# Mutations in an antibody Fv modelled against virulence-associated protein D

The target was virulence-associated protein D from Neisseriaceae.

Target sequence: MYGITFELDKSDLQMFYSQGASEAYAEIAQILQPFGFTGVGNTYLCKQGNLANMMAAVEALKKQSWFSSSVRNMETFRVAEWVDLTDFVRA

Starting Fv (heavy chain H: and light chain L:, each numbered sequentially): VH: EVQLVESGGGLVQPGGSLRLSCAASGFTFSSYHMHWVRQAPGKGLEWVAGINVKVGGTYYADSVKGRFTISADTSKNTAYLQMNSLRAEDTAVYYCARGEKKSPPLFAYWGQGTLVTVSS VL: DIQMTQSPSSLSASVGDRVTITCRASQDINDRLAWYQQKPGKAPKLLISWKNTLQSGVPSRFSGSGSGTDFTLTISSLQPEDFATYYCQQLGSKSFTFGQGTKVEIK

Predicted complex (target, then binder):
Amino acid sequence: MYGITFELDKSDLQMFYSQGASEAYAEIAQILQPFGFTGVGNTYLCKQGNLANMMAAVEALKKQSWFSSSVRNMETFRVAEWVDLTDFVRA
Amino acid sequence: EVQLVESGGGLVQPGGSLRLSCAASGFTFSSYHMHWVRQAPGKGLEWVAGINVKVGGTYYADSVKGRFTISADTSKNTAYLQMNSLRAEDTAVYYCARGEKKSPPLFAYWGQGTLVTVSS
Amino acid sequence: DIQMTQSPSSLSASVGDRVTITCRASQDINDRLAWYQQKPGKAPKLLISWKNTLQSGVPSRFSGSGSGTDFTLTISSLQPEDFATYYCQQLGSKSFTFGQGTKVEIK
Repeated sequence: MYGITFELDKSDLQMFYSQGASEAYAEIAQILQPFGFTGVGNTYLCKQGNLANMMAAVEALKKQSWFSSSVRNMETFRVAEWVDLTDFVRA
Repeated sequence: EVQLVESGGGLVQPGGSLRLSCAASGFTFSSYHMHWVRQAPGKGLEWVAGINVKVGGTYYADSVKGRFTISADTSKNTAYLQMNSLRAEDTAVYYCARGEKKSPPLFAYWGQGTLVTVSS
Repeated sequence: DIQMTQSPSSLSASVGDRVTITCRASQDINDRLAWYQQKPGKAPKLLISWKNTLQSGVPSRFSGSGSGTDFTLTISSLQPEDFATYYCQQLGSKSFTFGQGTKVEIK
């Protein structure tokens, strides 16, 4: 399971993107969805993906000139353990 | 049809101020970036300032930062360039340009320009 | 700021000639380059975006090429209406710098 996280520069985004920040984050979600990435804001996870799939998703974001011009940092991480705690906290 | 009409140019002394207007029509004004690009007599093009009309974000060339202010009034479909502390090197034809929706710094639509002369 | 250097500053050519104009960026601009045409007393006209994408209504005799820091505008067969000044513009930094221009004159 791979994740990606990033941070956008607000003033760069206002310069290189045609709309507001909420529209930019919605477009990022749409770009990442075919690669199996879901998330909120600037952190996305792919539960059933490998390194090649994660890099393909990153390349798709890189191809957006407004994203590559506005990104301050971007990192990937591997999830060692995923545990559902819903029943634990409901009890 | 997209139209951009600049106005407000003229003769001004060094240190003076002038406000340029760009009246826009034929498109949804709030969906685009508006820009000013200038051209000194016999010289090349210089980008001056831009505004993301939807969110109000402004950005400037280093040569005009602190002296010029770009703004927009969506109720009038008009962009403005307030020019303060004018210098002789600010003498130019000032063009209003509309940025492309997918590529805001690309200028497919231009006005015909307004001349600003800064001279003693 | 990214500096854009055009060459030549002027050239003379005849109708039917193949004309090339070069533009060099002081650093890599990721192919984020536009070309404009300007005739005397007129506003500039966008010809080519993103290095090689022809703007709608621009004749196919215009083309763009290059990569990294070095870019070329080509007019494959010069027409009478093509005598003008041409500018490149970089879109790879926040300054959006133009080249100094290349004047294409009748020989």

None of these binders was made or assayed, and all structures and outcomes are computed predictions.

## Contacts around target Met15 and Ser65

With H:Ser31Gly and H:Tyr59Arg, the modelled interface deteriorated relative to the starting design. H:Ser31 in CDR-H1 had only grazed target Ser18, while H:Tyr59 in CDR-H2 had rested against Met15 (residues without a prefix are the target's). The mutant could not be placed reliably. A charged arginine probably suits methionine less than a ring does, although the glycine may also have contributed.

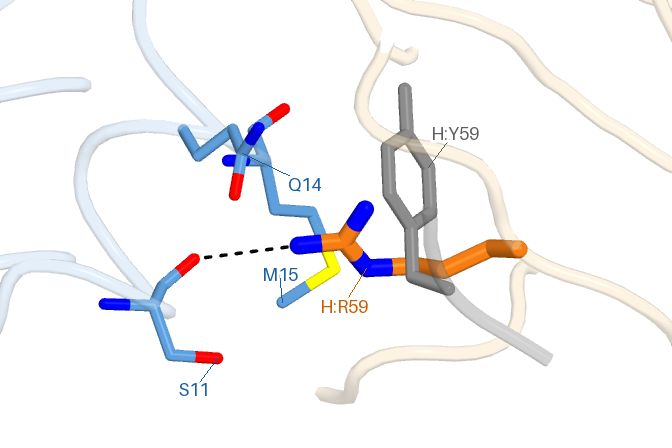
H:Tyr59Arg near Ser11, Gln14 and Met15, with the old side chain gray, the new one orange and target residues blue. Throughout, dashed lines are the polar contacts of just the one model drawn; the text follows the consensus of the predictions, so the two can differ.

H:Ser103Asn together with L:Arg32Lys improved the modelled interface. In CDR-L1, lysine kept arginine's hydrogen bonds to the helical Ser68 and Ser69. H:Asn103 in CDR-H3 brushed Ser65, where serine had made no lasting contact, and H:His33 gained packing against Tyr17. The two mutations could not be credited separately, and both were carried forward.

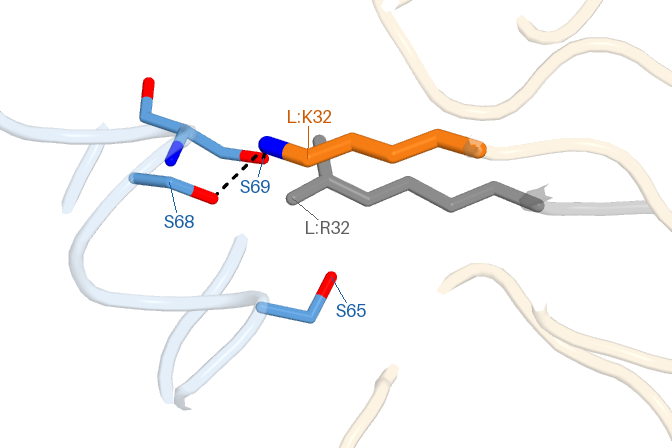
L:Arg32Lys beside Ser65, Ser68 and Ser69.

L:Trp50Ser caused a large deterioration of the modelled interface compared with the best design so far. The CDR-L2 tryptophan had lain against Ser65, and its replacement left no dependable binding pose. Serine was probably too short to maintain contact with this helix.

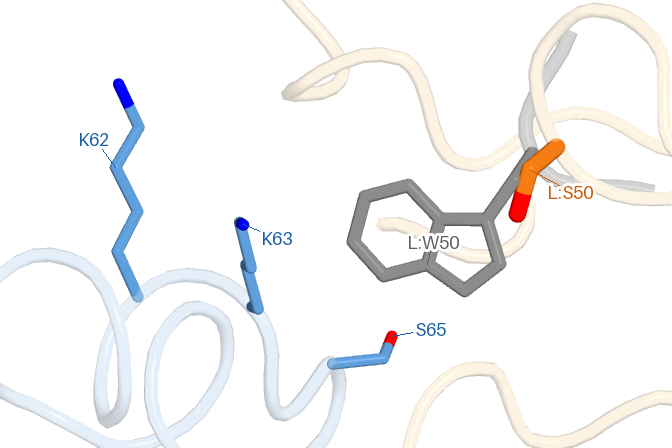
L:Trp50Ser, overlaid on the earlier design's pose, near Lys62, Lys63 and Ser65.

## The target segment from Gln14 to Glu23

When H:Asn52Asp, H:Lys54Glu, H:Pro104Gln and L:Leu91Glu were combined, the modelled interface deteriorated sharply. H:Asn52 had hydrogen-bonded to the backbone of Gln14, Tyr17 and Gln19, and H:Lys54 had lain along Gln19 and formed a salt bridge with Glu23. H:Pro104 had covered Phe16, Tyr17 and Ser18, while L:Leu91 skimmed Phe16 and Ser69. No reliable pose emerged. Aspartate lacks asparagine's hydrogen-bond donor, and glutamate would be expected to repel Glu23, but neither effect was isolated.

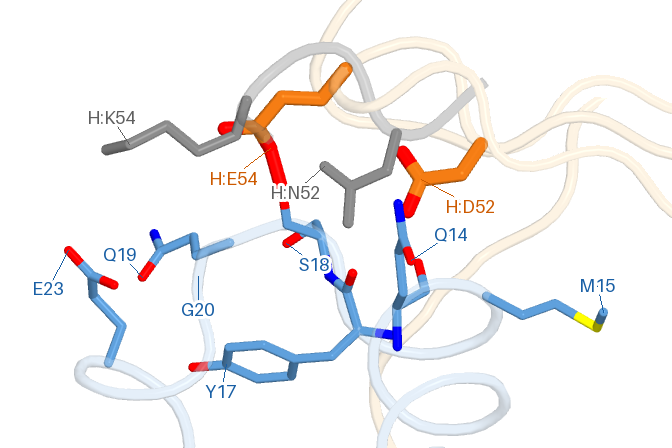
H:Asn52Asp and H:Lys54Glu beside Gln14, Met15, Tyr17, Gln19 and Glu23.

H:Tyr59Phe with L:Phe96Pro left the modelled interface essentially unchanged. H:Phe59 retained Met15 and also reached Gln14, suggesting that the tyrosine hydroxyl was dispensable. In CDR-L3, L:Pro96 kept Met15 but gave up Phe16. New packing by H:Asn103 on Ser65, H:Pro105 on Met15 and L:Lys32 on Ser68 may have offset that loss. The pair was not retained.

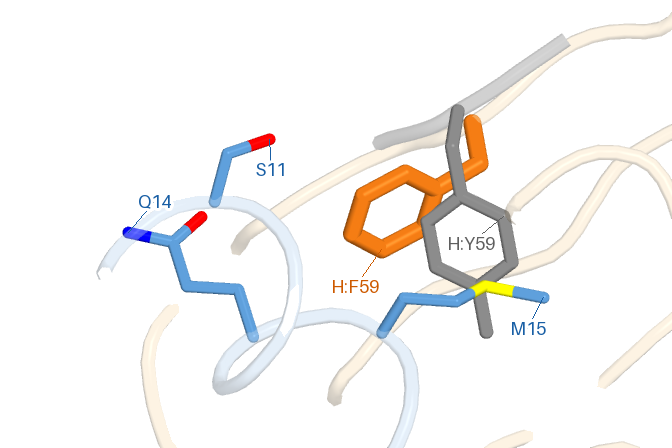
H:Tyr59Phe near Ser11, Gln14 and Met15.

The mutant carrying L:Leu91Phe and L:Phe96Val showed a deterioration of the modelled interface. L:Phe91 still only grazed Phe16 and no longer met Ser69. L:Val96 scarcely reached Met15, whereas phenylalanine had covered both Met15 and Phe16. H:His33 also lost its packing with Tyr17. Reduced nonpolar contact plausibly outweighed a new H:Asn103 hydrogen bond to Ser65 and L:Lys94 packing against Asp12.

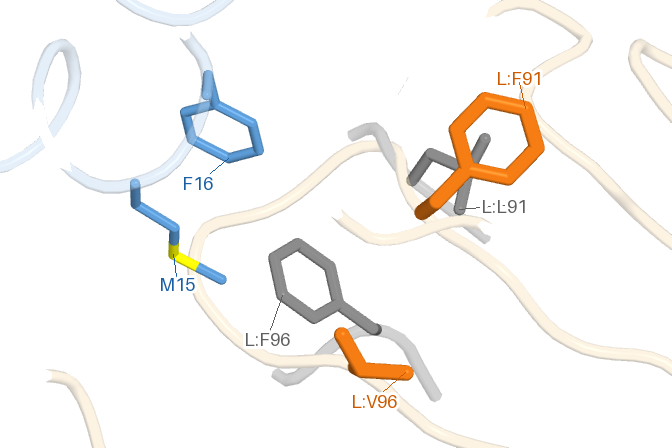
L:Phe96Val and L:Leu91Phe beside Met15 and Phe16.

H:His33Tyr, H:Tyr59Phe, H:Pro105Val and L:Ser93Tyr together made the modelled interface deteriorate severely. H:His33 had fitted against Met15, Tyr17 and Ser18, with hydrogen bonds to the Met15 and Tyr17 backbone. H:Tyr59 had contacted Met15, H:Pro105 had rested on Phe16, and L:Ser93 had lightly met the same ring. The mutant's pose was uncertain. Since H:Phe59 had been tolerated earlier, the larger side chains at the other positions were likelier causes.

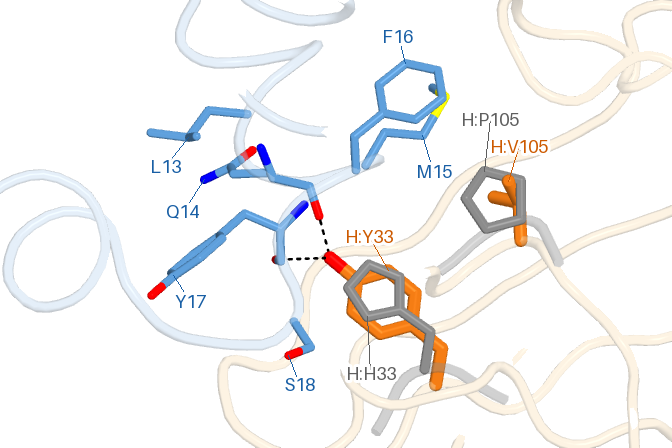
H:His33Tyr and H:Pro105Val along the target segment from Leu13 to Ser18.

## CDR-H2 and the surface around target Gln19

The single mutation H:Lys54Trp improved the modelled interface. Lysine had contacted Gln19 and paired with the charge of Glu23. Tryptophan packed against both and hydrogen-bonded to Glu23, while H:Asn103 gained a hydrogen bond to Ser65. A broad ring with an NH donor apparently suited this patch better than a flexible chain offering a salt bridge. This mutant became the best design so far.

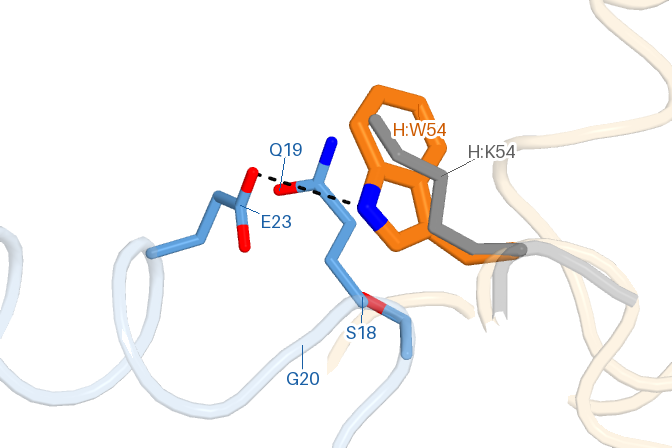
H:Lys54Trp beside Ser18, Gln19, Gly20 and Glu23.

Adding H:Ser31Thr and H:Gly57Ala improved the modelled interface again. H:Thr31 settled against Gln19, where serine had only brushed Ser18, and H:Ala57 turned a glancing contact with Gln14 into packing. Each mutation added a methyl group that may have filled a small gap. Both were kept, although the H:Lys101 backbone lost its hydrogen bond to Ser18.

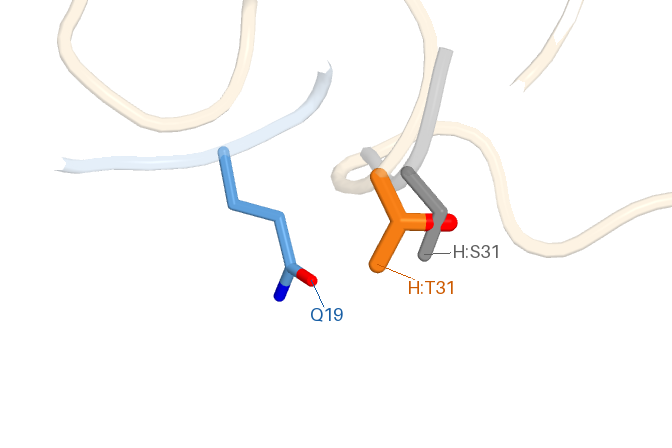
H:Ser31Thr beside Gln19.

With H:Asn52Ile alone, the modelled interface deteriorated greatly. The asparagine amide had bonded to the backbone of Gln14, Tyr17 and Gln19, and the mutant had no trustworthy pose. Isoleucine is similar in size, but its side chain cannot form hydrogen bonds, so it probably left those backbone groups without a partner.

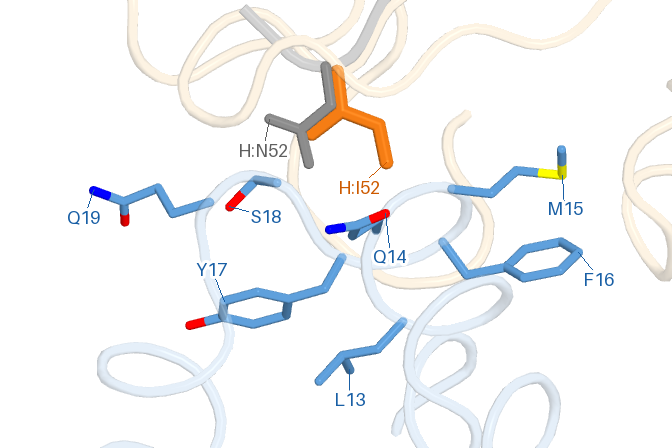
H:Asn52Ile, overlaid on the earlier design's pose, along Leu13 to Gln19.

H:Trp54Lys and L:Lys32Arg, both returns to starting residues, produced a steep deterioration of the modelled interface. H:Lys54 restored the salt bridge but no longer packed against Glu23. L:Arg32 bonded only to Ser69, losing lysine's contacts with Ser65 and Ser68. A new hydrogen bond from the H:Lys102 backbone to Ser65 did not compensate. This agreed with the earlier preference for H:Trp54, though the share due to L:Arg32 remained unknown.

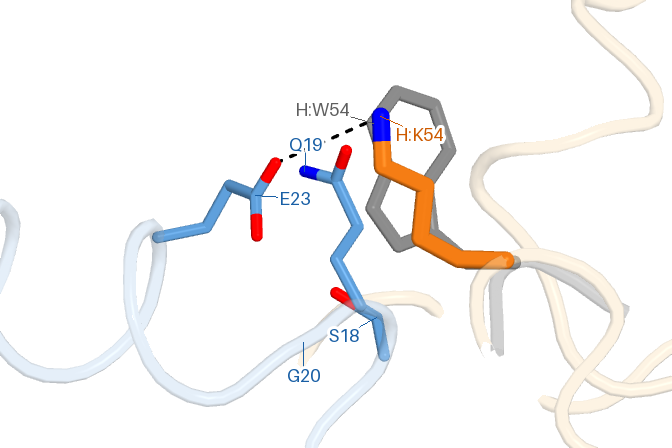
H:Trp54Lys beside Ser18, Gln19, Gly20 and Glu23.

## The target's Ser65 helix and Met15–Phe16 patch

The combination of H:Tyr59Phe, L:Asp31Asn, L:Trp50Gln and L:Leu91Ile improved the modelled interface. H:Phe59 again added Gln14 to its Met15 contact. L:Gln50 exchanged tryptophan's packing along Lys63, Gln64 and Ser65 for a hydrogen bond to Ser65, which L:Lys32 now also bonded. Glutamine, being longer than serine, may have reached the helix where serine could not. Position L:31 stayed clear of the target, L:Ile91 only skimmed Phe16, and L:Lys94 lost its salt bridge with Asp12. All four mutations were carried forward, with their individual effects unresolved.

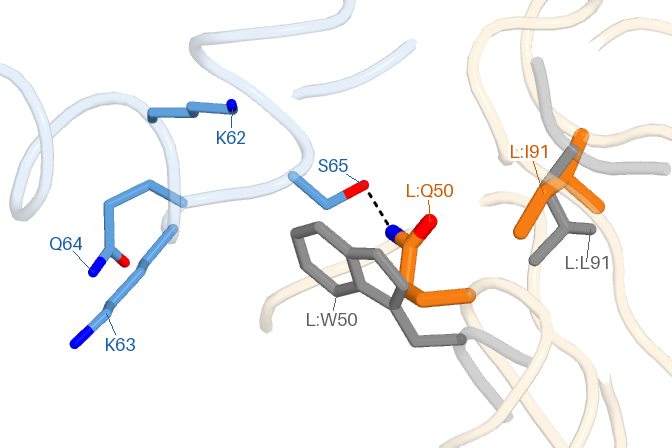
L:Trp50Gln and L:Leu91Ile, shown with Lys62, Lys63, Gln64 and Ser65.

For H:Ala57Ile, H:Lys101Val, L:Gly92Ser and L:Phe96Tyr, the modelled interface deteriorated by a wide margin. L:Tyr96 kept the Met15 and Phe16 packing and added a hydrogen bond to the Met15 backbone. The H:Val101 backbone bonded to Ser18, and L:Ser92, like glycine, only grazed Phe16. However, H:Ile57 made less contact with Gln14 than alanine had, and H:Thr31, H:His33 and H:Val55 lost packing with Gln19, Tyr17 and Gln14, respectively. The added bulk may have shifted the heavy-chain loops.

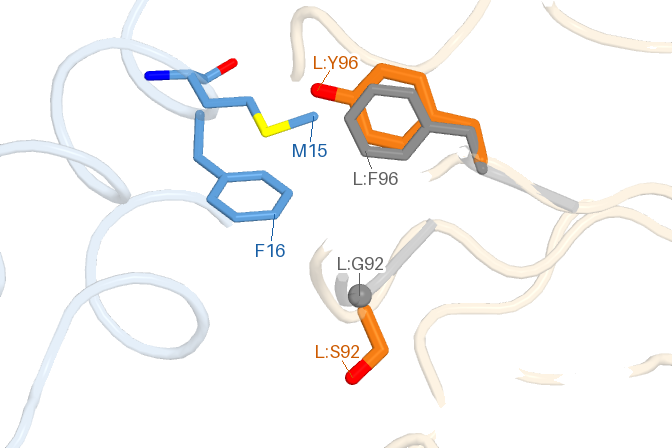
L:Phe96Tyr and L:Gly92Ser near Met15 and Phe16.

H:Pro105Ala on its own led the modelled interface to deteriorate. The CDR-H3 proline had rested on Phe16, whereas alanine made no persistent target contact. H:His33 lost its packing with Tyr17, although the H:Lys101 backbone regained its bond to Ser18. Proline probably supplied both a nonpolar face for the aromatic ring and a restraint on the loop.

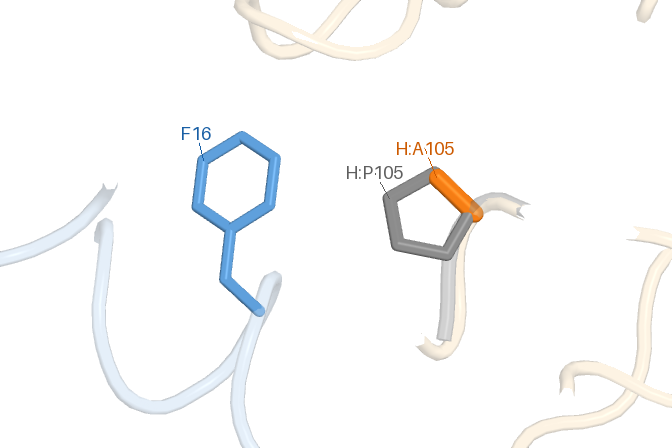
H:Pro105Ala beside Phe16.

After L:Phe96Leu, the modelled interface held roughly steady. Leucine kept Met15 but not Phe16, as proline had done. Elsewhere, H:His33 gained a hydrogen bond to the Met15 backbone, H:Pro104 packed against Ser18 and L:Lys94 against Ser11, while H:His33 lost packing with Tyr17 and L:Lys32 with Ser68 and Ser69. Covering Met15 seemed to matter more here than aromaticity. L:Phe96 was retained.

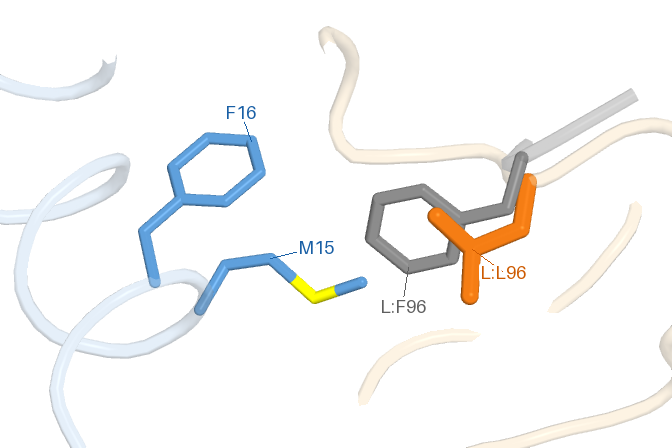
L:Phe96Leu beside Met15 and Phe16.

Pairing H:His33Tyr with H:Trp54Lys brought a large deterioration of the modelled interface. H:Tyr33 extended histidine's packing to Gln14 and bonded to the backbone of Gln14 and Met15 as well as Tyr17. H:Lys54, however, offered only the Glu23 salt bridge in place of tryptophan's broader contact. H:Asn52 lost its bond to Gln19, H:Val55 its packing with Gln14, and H:Pro104 its packing with Tyr17. Tyrosine may have crowded its neighbours, but the loss of tryptophan confounded that reading.

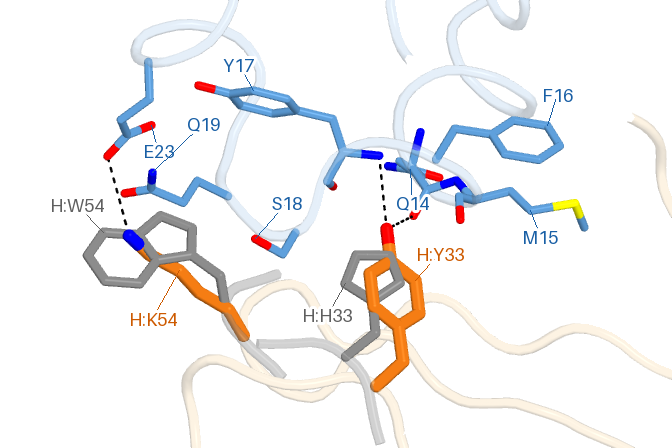
H:His33Tyr and H:Trp54Lys beside Gln14 to Gln19 and Glu23.

## The complete interface

The best design overall carried H:Ser31Thr, H:Lys54Trp, H:Gly57Ala, H:Tyr59Phe, H:Ser103Asn, L:Asp31Asn, L:Arg32Lys, L:Trp50Gln and L:Leu91Ile. Its modelled interface was confidently placed and greatly improved over that of the starting design.

Final sequence: VH: EVQLVESGGGLVQPGGSLRLSCAASGFTFSTYHMHWVRQAPGKGLEWVAGINVWVGATFYADSVKGRFTISADTSKNTAYLQMNSLRAEDTAVYYCARGEKKNPPLFAYWGQGTLVTVSS VL: DIQMTQSPSSLSASVGDRVTITCRASQDINNKLAWYQQKPGKAPKLLISQKNTLQSGVPSRFSGSGSGTDFTLTISSLQPEDFATYYCQQIGSKSFTFGQGTKVEIK

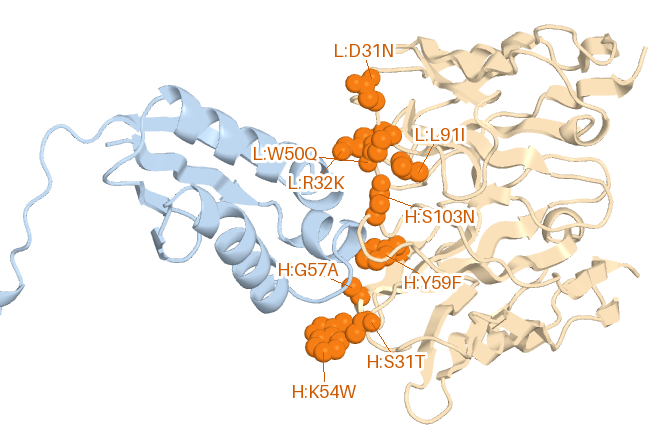
The whole final complex, with the target pale blue, the binder pale orange and side chains that differ from the start as orange spheres.

The predictions favored a binder that gripped the target's Gln14–Gln19 segment through both backbone and side chains. The backbone called for an amide at H:52, accompanied by H:His33. Met15 and Phe16 were best served by nonpolar surfaces: an aromatic ring at H:59, prolines at H:104 and H:105, and phenylalanine or leucine at L:96. Gln19 and Glu23 preferred tryptophan to lysine at H:54, while the compact H:Thr31, H:Val55 and H:Ala57 filled in around Gln19 and Gln14. The Ser65–Ser69 helix suited long hydrogen-bonding side chains such as L:Lys32 and L:Gln50, and H:Lys102 paired with Glu27.

The clearest changes to avoid, according to the predictions, were isoleucine at H:52, serine at L:50 and alanine at H:105. Acidic residues in CDR-H2, arginine at H:59, tyrosine at H:33, isoleucine at H:57 and valine or tyrosine at L:96 appeared only in unfavorable combinations, so the evidence against each was weaker. A new hydrogen bond or salt bridge generally did not make up for lost packing nearby.